# Design review: a nanobody against a Paracoccus Rap1a protein

The target is the Rap1a immunity protein domain-containing protein from Paracoccus.

Target sequence: MKRSLIILALSASPAVANPALETVCRDVAAVVYRGVEDGRSLHSFETGAEWAVGYIPTQPHSEERKMMLSAYMAGYAQGLIGGDSFATAADFFNTCISEGA

Starting nanobody, numbered sequentially: DVQLVESGGGLVQPGGSLRLSCAASGRTSSIDLMGWFRQAPGKEREFIGAIFLKDGFEYYALSEKGRFTISRDNSKNTLYLQMNSLRPEDTAVYYCAALAPDSDDPDRLKLYWGQGTLVTVSS

In silico complex, binder last:
């Protein structure tokens, strides 16, 4: 675990961007964006959450399913208190990129 | 209609712990989400964490991860917030919120709020 983190840090290069990470972070941000819009409009959380966990192929109880549901709920909560869809999604994308998912 | 009543706020020293309660009453079987928010003096209300009642999935704001825990009494319609390692920056009015159908327009959802409970963290 500890030595794996050092190896990952050495392999990261801005010039050779990690396409898999960018794809994951873009998908997370898209789900956050929809969550904010749904929360601002008080659309059904259950319906939106079902959409979110289907945004990418996931297995029941998988980490990917939890990630999509967490992204949607995070956005929805910000929408409930008037948060901006673009700003919130952009913040999540940037955090996702910098932390490696 | 859903009514929410928070309790358990008070004065606590830095490093201390406090457990807040949110008692829900009324049409509680229709609640989709319950969550905790807070508002510090001069700041906007911010999200702490929430639970999706259908499957028990919990989510916490990243800034509060590890110190705060949401839990629920399955039989009492009560949501709890356990707060540990409290800091002066945690001083705020804490609000419970619930998302449920609007009693005046059941095809729409409404966000119900409690009155809030004050937590003061100070030496």
């Amino acid at each position: 675990m500890k030595r794996s983190l050092i190896i990952l840090a050495l392999s990261a290069s801005p010039a050779v961007a990690n396409p898999a990470l960018e794809t994951v972070c873009r998908d997370v941000a898209a789900v956050v964006y929809r969550g904010v819009e749904d929360g601002r409009s008080l659309h059904s959380f259950e319906t939106g959450a079902e959409w979110a966990v289907g945004y990418i192929p996931t297995q029941p109880h998988s980490e990917e399913r939890k990630m999509m549901l967490s992204a949607y709920m995070a956005g929805y909560a910000q929408g409930l208190i008037g948060g901006d869809s673009f700003a919130t999604a952009a913040d999540f994308f940037n955090t996702c990129i910098s932390e490696g998912a | 209609d859903v009514q929410l009543v928070e309790s358990g706020g008070g004065l606590v020293q830095p490093g201390g712990s406090l457990r807040l309660s949110c008692a829900a009453s009324g049409r509680t079987s229709s609640i989709d989400l319950m969550g905790w928010f807070r508002q510090a003096p001069g700041k906007e209300r911010e999200f702490i964490g929430a639970i999706f009642l259908k499957d028990g999935f919990e989510y916490y704001a990243l800034s509060e991860k590890g110190r705060f825990t949401i839990s629920r009494d399955n039989s009492k319609n009560t949501l709890y917030l356990q707060m540990n390692s409290l800091r002066p920056e945690d001083t705020a009015v804490y609000y419970c919120a619930a998302l449920a159908p609007d009693s005046d327009d059941p095809d729409r959802l409404k966000l119900y709020w409690g009155q809030g409970t004050l937590v003061t963290v100070s030496s």

All structures and binding outcomes here are computed predictions, and none has been measured in an assay.

## 1. L33V

L33V, in CDR1, comes out behind the starting design in the prediction. Leucine rests against the target's F45 and Y76, whereas the valine variant cannot be placed reliably. Valine may be too short to reach these rings.

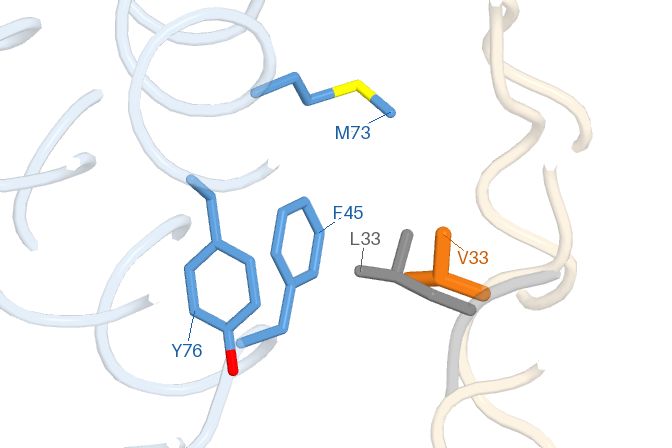
L33V, with the old side chain gray, the new one orange, and target F45, M73 and Y76 blue. Throughout, dashed lines are the polar contacts of just the one model drawn; a bond that most other predictions lack is treated as absent in the text.

## 2. D32E

D32E, in CDR1, gives a better predicted binder and becomes the best design so far. Aspartate merely sits near the like-charged target E46. Glutamate does too, but also touches target S44 and hydrogen-bonds to it and to the backbone of F45 and E46, probably thanks to its extra methylene. Elsewhere, binder R45 meets target I81, and binder K54 gains a salt bridge to target E50.

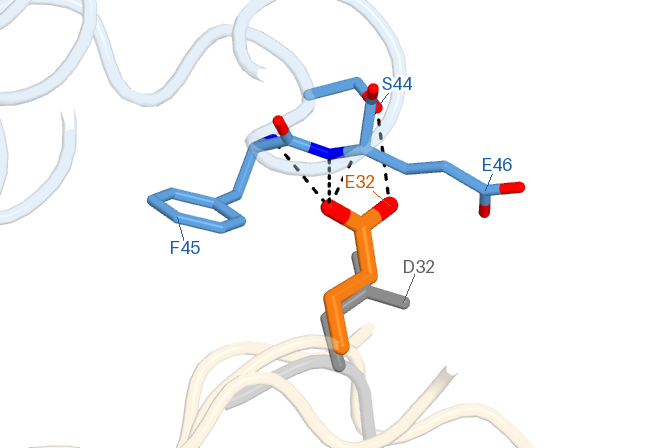
D32E beside target S44, F45 and E46.

## 3. E32S

E32S is predicted to be damaging. Serine removes the like charge near target E46, but keeps none of glutamate's hydrogen bonds and makes no lasting contact. Reach appears to matter more here than relieving repulsion.

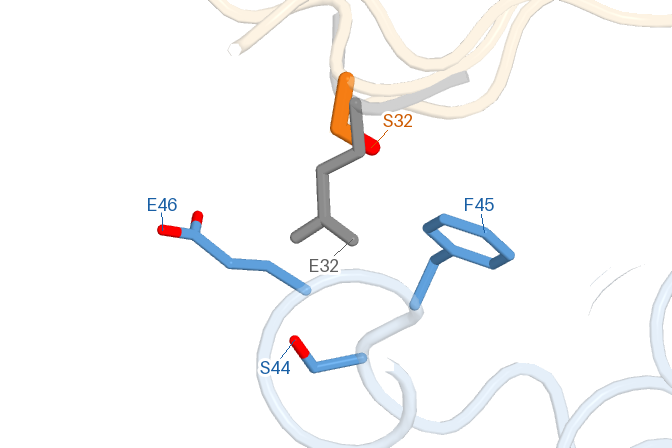
E32S with target S44, F45 and E46.

## 4. F52D and F57S

Together, F52D and F57S fall far behind in the prediction. In CDR2, F52 lies against target F45, E46 and A49, and F57 against L69, S70 and M73. Neither small polar replacement holds a contact, the nanobody shifts, and its E32 loses hydrogen bonds. Uncovering this largely nonpolar surface is the likely cost, though the substitutions cannot be judged separately.

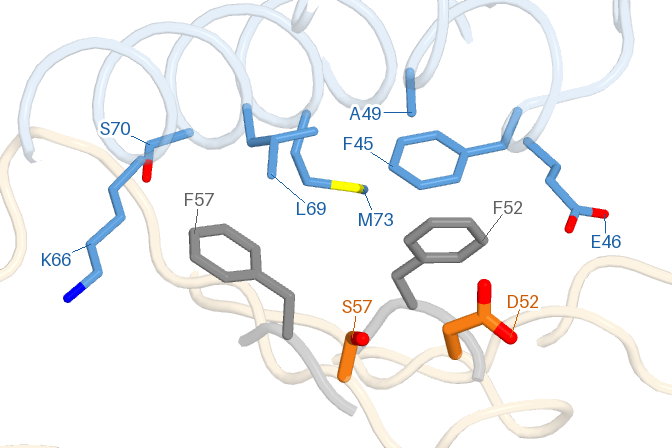
F52D and F57S facing target F45, A49, L69 and M73.

## 5. D55G

D55G, in CDR2, makes a much poorer predicted binder. Aspartate only grazes target L69, yet the variant has no dependable binding mode. That contact does not explain the loss; glycine may loosen the loop.

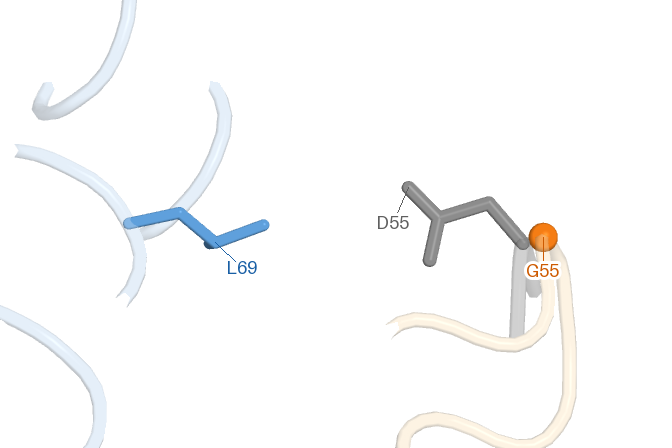
D55G near target L69, with the variant laid onto the earlier pose.

## 6. E32S and K54S

Combining E32S with K54S is predicted to be severely damaging. The pair removes glutamate's hydrogen-bonding group and the lysine that bridges to target E46 and E50, leaving the pose uncertain. Since E32S alone costs less, K54's positive charge probably matters beside these acidic residues.

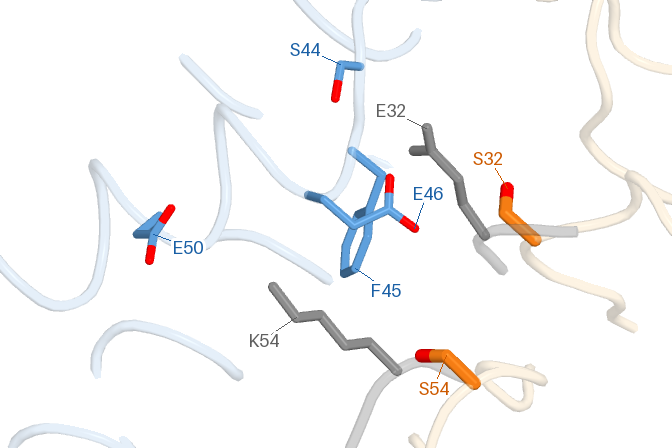
E32S and K54S with target S44, F45, E46 and E50.

## 7. E32N

The prediction puts E32N far behind the best design so far. Glutamate's bonds around target S44 give way to an unreliable pose. Asparagine is neutral but only as long as aspartate, again suggesting a need for reach, although why it fares worse than serine is unclear.

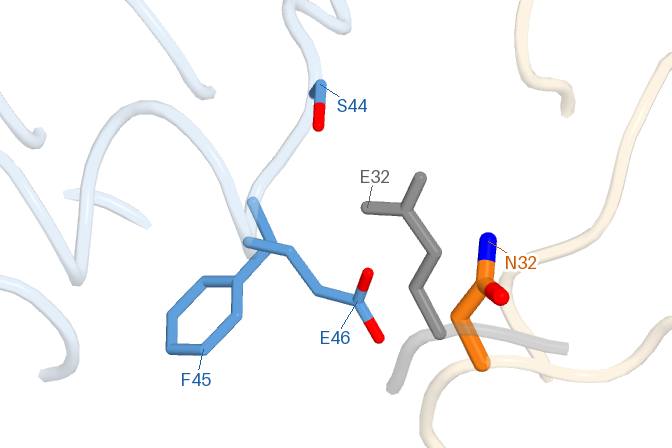
E32N next to target S44, F45 and E46.

## 8. L33G and F52P

With L33G and F52P, the nanobody is a far poorer predicted binder. Both original side chains lean on target F45, and without them no convincing complex emerges. Lost packing or a backbone altered by glycine or proline could be responsible.

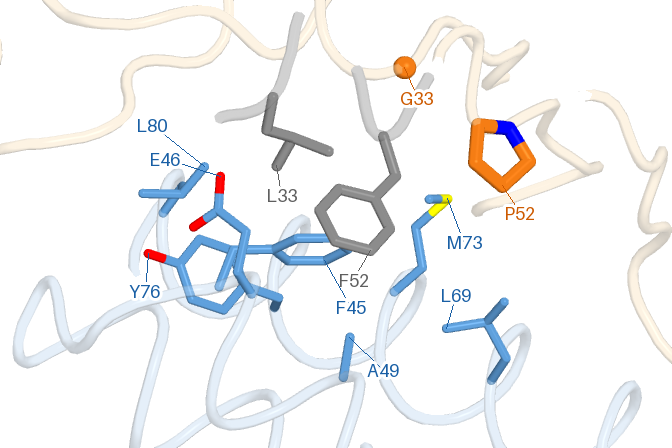
L33G and F52P among target F45, A49, M73 and Y76.

## 9. E32D and D105N

E32D with D105N comes out far behind in the prediction. Aspartate gives up glutamate's hydrogen bonds, and binder L109 loses contact with target S44. Position 105, in CDR3, has no stable target contact before or after. Undoing D32E probably explains part of the drop, and D105N may add to it indirectly.

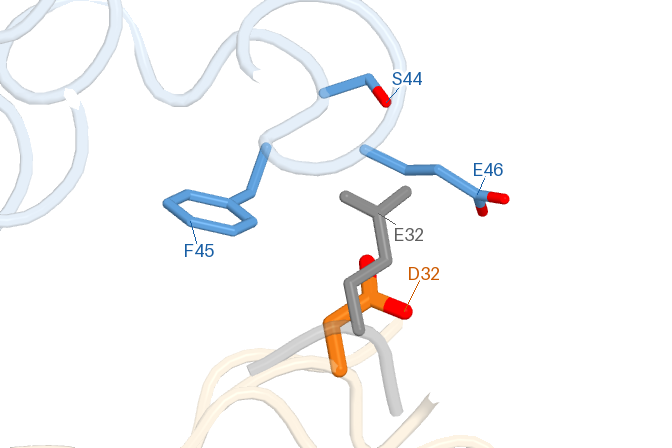
E32D alongside target S44, F45 and E46.

## 10. F57M and L111Y

F57M plus L111Y is predicted to be highly damaging. F57 covers target L69, S70 and M73, and L111 touches target L80, but the variant's placement is uncertain. Methionine lacks the ring's flat face and tyrosine may be too bulky; either could be at fault.

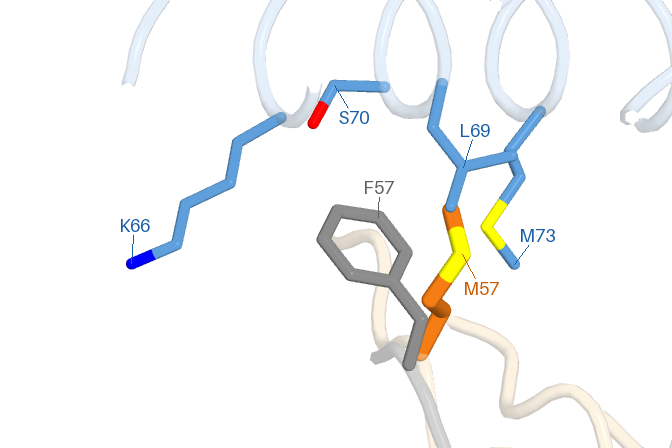
F57M, overlaid on the earlier pose, with target K66, L69, S70 and M73.

## 11. L33V in the D32E background

L33V, now alongside E32, yields a much poorer predicted binder. Leucine's packing on target F45 and Y76 again gives way to an unreliable pose. Losses in both backgrounds suggest that leucine's length and shape matter beyond hydrophobicity alone.

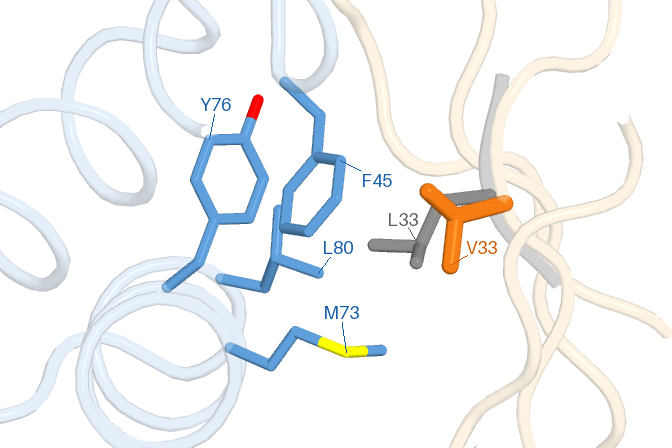
L33V, superimposed on the earlier pose, with target F45, M73, Y76 and L80.

## 12. F52W and P101K

F52W with P101K comes out ahead in the prediction, and both are carried forward. Tryptophan keeps phenylalanine's contacts with target F45, E46 and A49 and extends to L69. In CDR3, lysine brushes target E46, where proline made no steady contact.

The backbone of binder D107 also gains hydrogen bonds to target H43 and S44. Binder L99 replaces L111 against target L80, while binder E32 and F57 lose some packing. The larger ring and the complementary charge are both plausible contributors, but neither is tested alone.

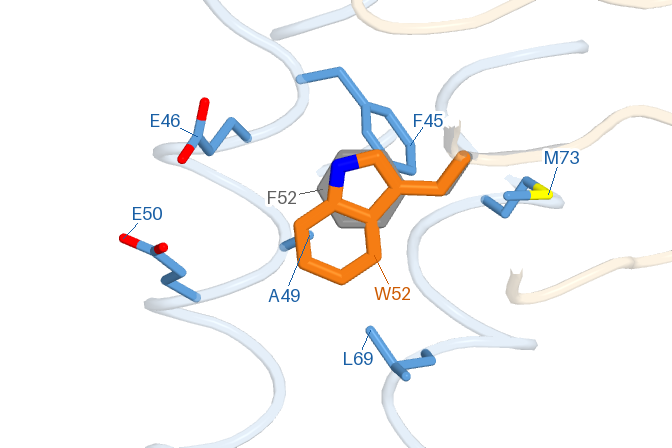
F52W amid target F45, E46, A49 and L69.

## 13. K54R and Y59W

The variant carrying K54R and Y59W is a poorer predicted binder. Arginine preserves the salt bridges to target E46 and E50. Tryptophan keeps target M73 but trades S70 and A74 for F45, and binder L33 loses target Y76. The rearranged packing makes Y59W the likelier cause, without clearing K54R.

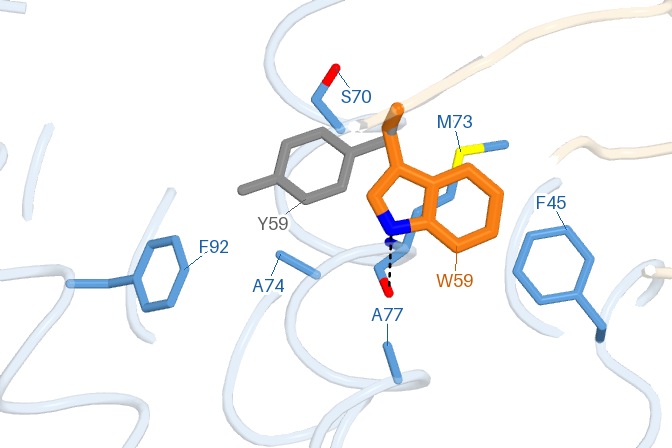
Y59W with target F45, S70, M73 and A74.

## 14. A50I

A50I, in CDR2, is predicted to be very damaging. Both side chains touch target M73, but with isoleucine the nanobody shifts, losing its R45 contact with target I81, its K54 bridge to E50 and its D107 bond to H43. There seems to be little room for a branched side chain here.

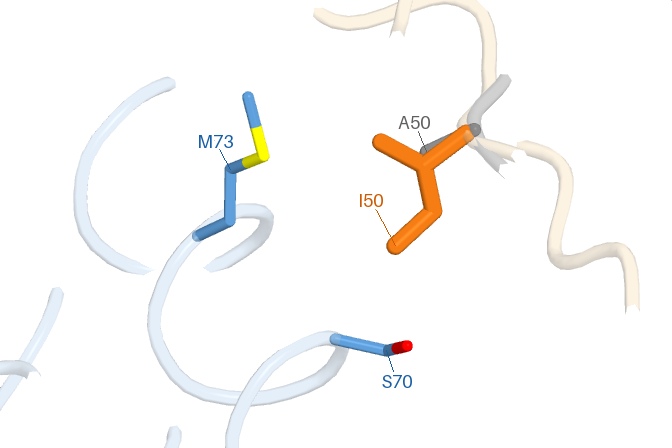
A50I near target S70 and M73, with the old binder laid onto the new pose.

## 15. L99T

L99T, in CDR3, is predicted to be tolerated, with about no change, and is not kept. Threonine retains target L80 but loses Y76, and binder D107 loses its bond to target H43. New packing by binder E32, L33 and R108 may compensate.

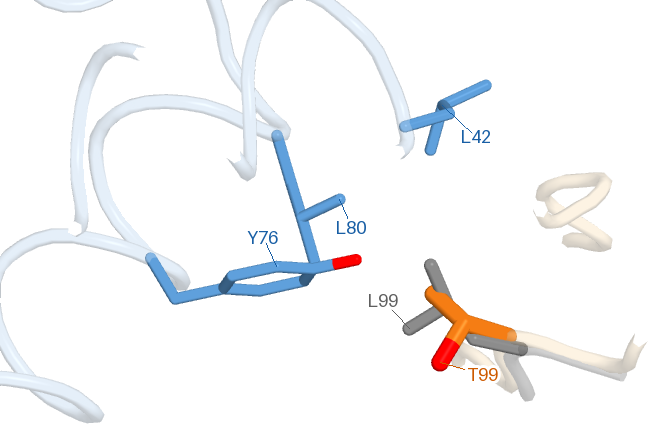
L99T beside target L42, Y76 and L80.

## 16. L109S

L109S, in CDR3, is predicted to be advantageous and joins the best design so far. Serine keeps the backbone-to-backbone bond with target L42 and exchanges leucine's packing on S44 and F45 for a hydrogen bond to the F45 backbone. A small hydroxyl plausibly suits this spot, where a target loop enters a helix.

Binder E32 loses its hydrogen bonds but now rests on target F45, as does binder L99, and binder F57 regains target M73. The benefit may therefore reflect the wider rearrangement.

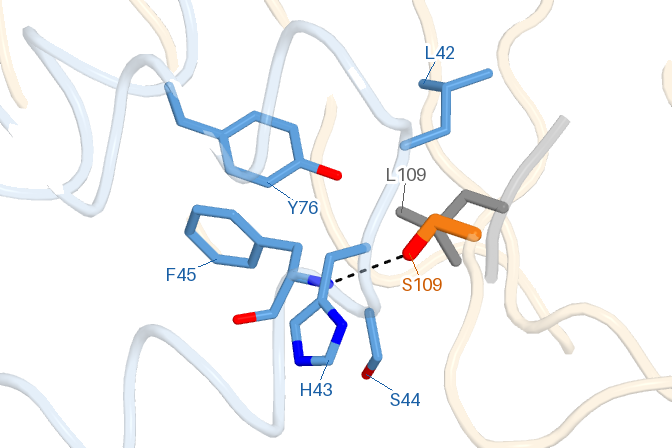
L109S with target L42, H43, S44 and F45.

## 17. F57Y

F57Y comes out about level in the prediction, so phenylalanine stays. Tyrosine keeps the contacts with target K66, L69 and M73 and adds packing and a hydrogen bond at S70. That bond may only repay the cost of taking the hydroxyl out of water.

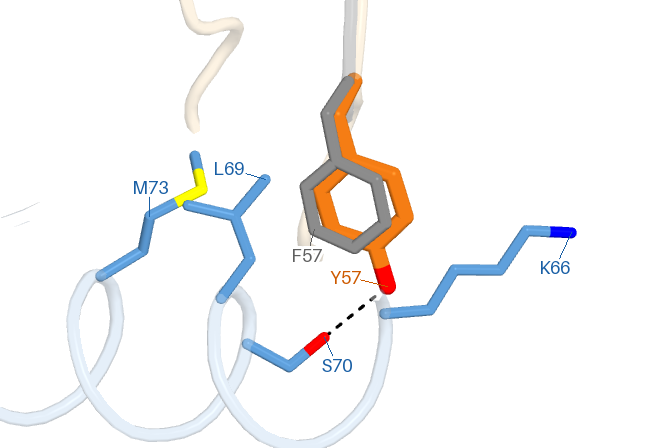
F57Y facing target K66, L69, S70 and M73.

## 18. Y59S

Y59S is a roughly equal predicted binder and is not adopted. Serine loses tyrosine's contact with target A74, still touches S70 and M73, and hydrogen-bonds to S70. Binder F47, W52 and L62 pick up target A74, M73 and D91 respectively, perhaps making up for the missing ring.

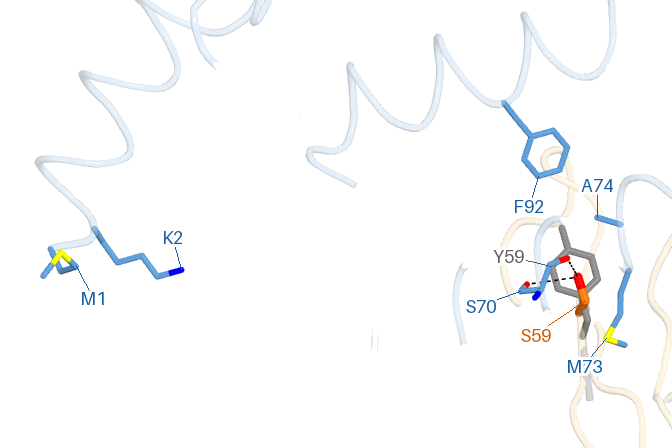
Y59S near target S70, M73, A74 and F92.

## The resulting design

The best design overall is variant 16, which carries D32E, F52W, P101K and L109S. It is a far better predicted binder than the starting nanobody, and its interface is modelled with confidence.

Final sequence: DVQLVESGGGLVQPGGSLRLSCAASGRTSSIELMGWFRQAPGKEREFIGAIWLKDGFEYYALSEKGRFTISRDNSKNTLYLQMNSLRPEDTAVYYCAALAKDSDDPDRSKLYWGQGTLVTVSS

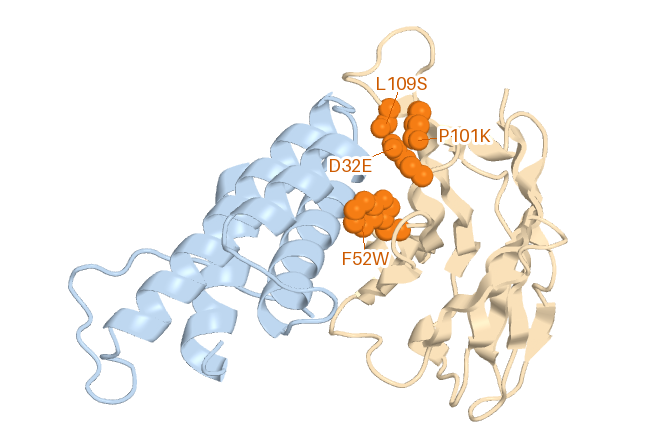
The whole final complex, with the target pale blue, the binder pale orange and the side chains that differ from the start as orange spheres.

## What this target wants from a binder

The predictions favor nonpolar cover over target F45, A49, L69 and M73, supplied by leucine at binder position 33 and aromatic rings at 52 and 57. Binder F37, F47, L111 and W113 extend that cover across target A77, L80 and I81.

They also favor positive charge facing target E46 and E50. In the final model, binder K54 bridges to both and K101 to E46, while binder D55 pairs with target R65. Along target L42 to F45, hydrogen bonds from the binder's D107 backbone and a serine at 109 are favored. Glutamate is the best residue tried at binder position 32, although all those comparisons precede L109S, which changes its contacts.

Binder substitutions F57Y, Y59S and L99T are each predicted to be tolerated. The predictions argue against shorter side chains at 32 or 33, added bulk at 50, glycine at 55, and replacing both rings at 52 and 57 with small polar residues.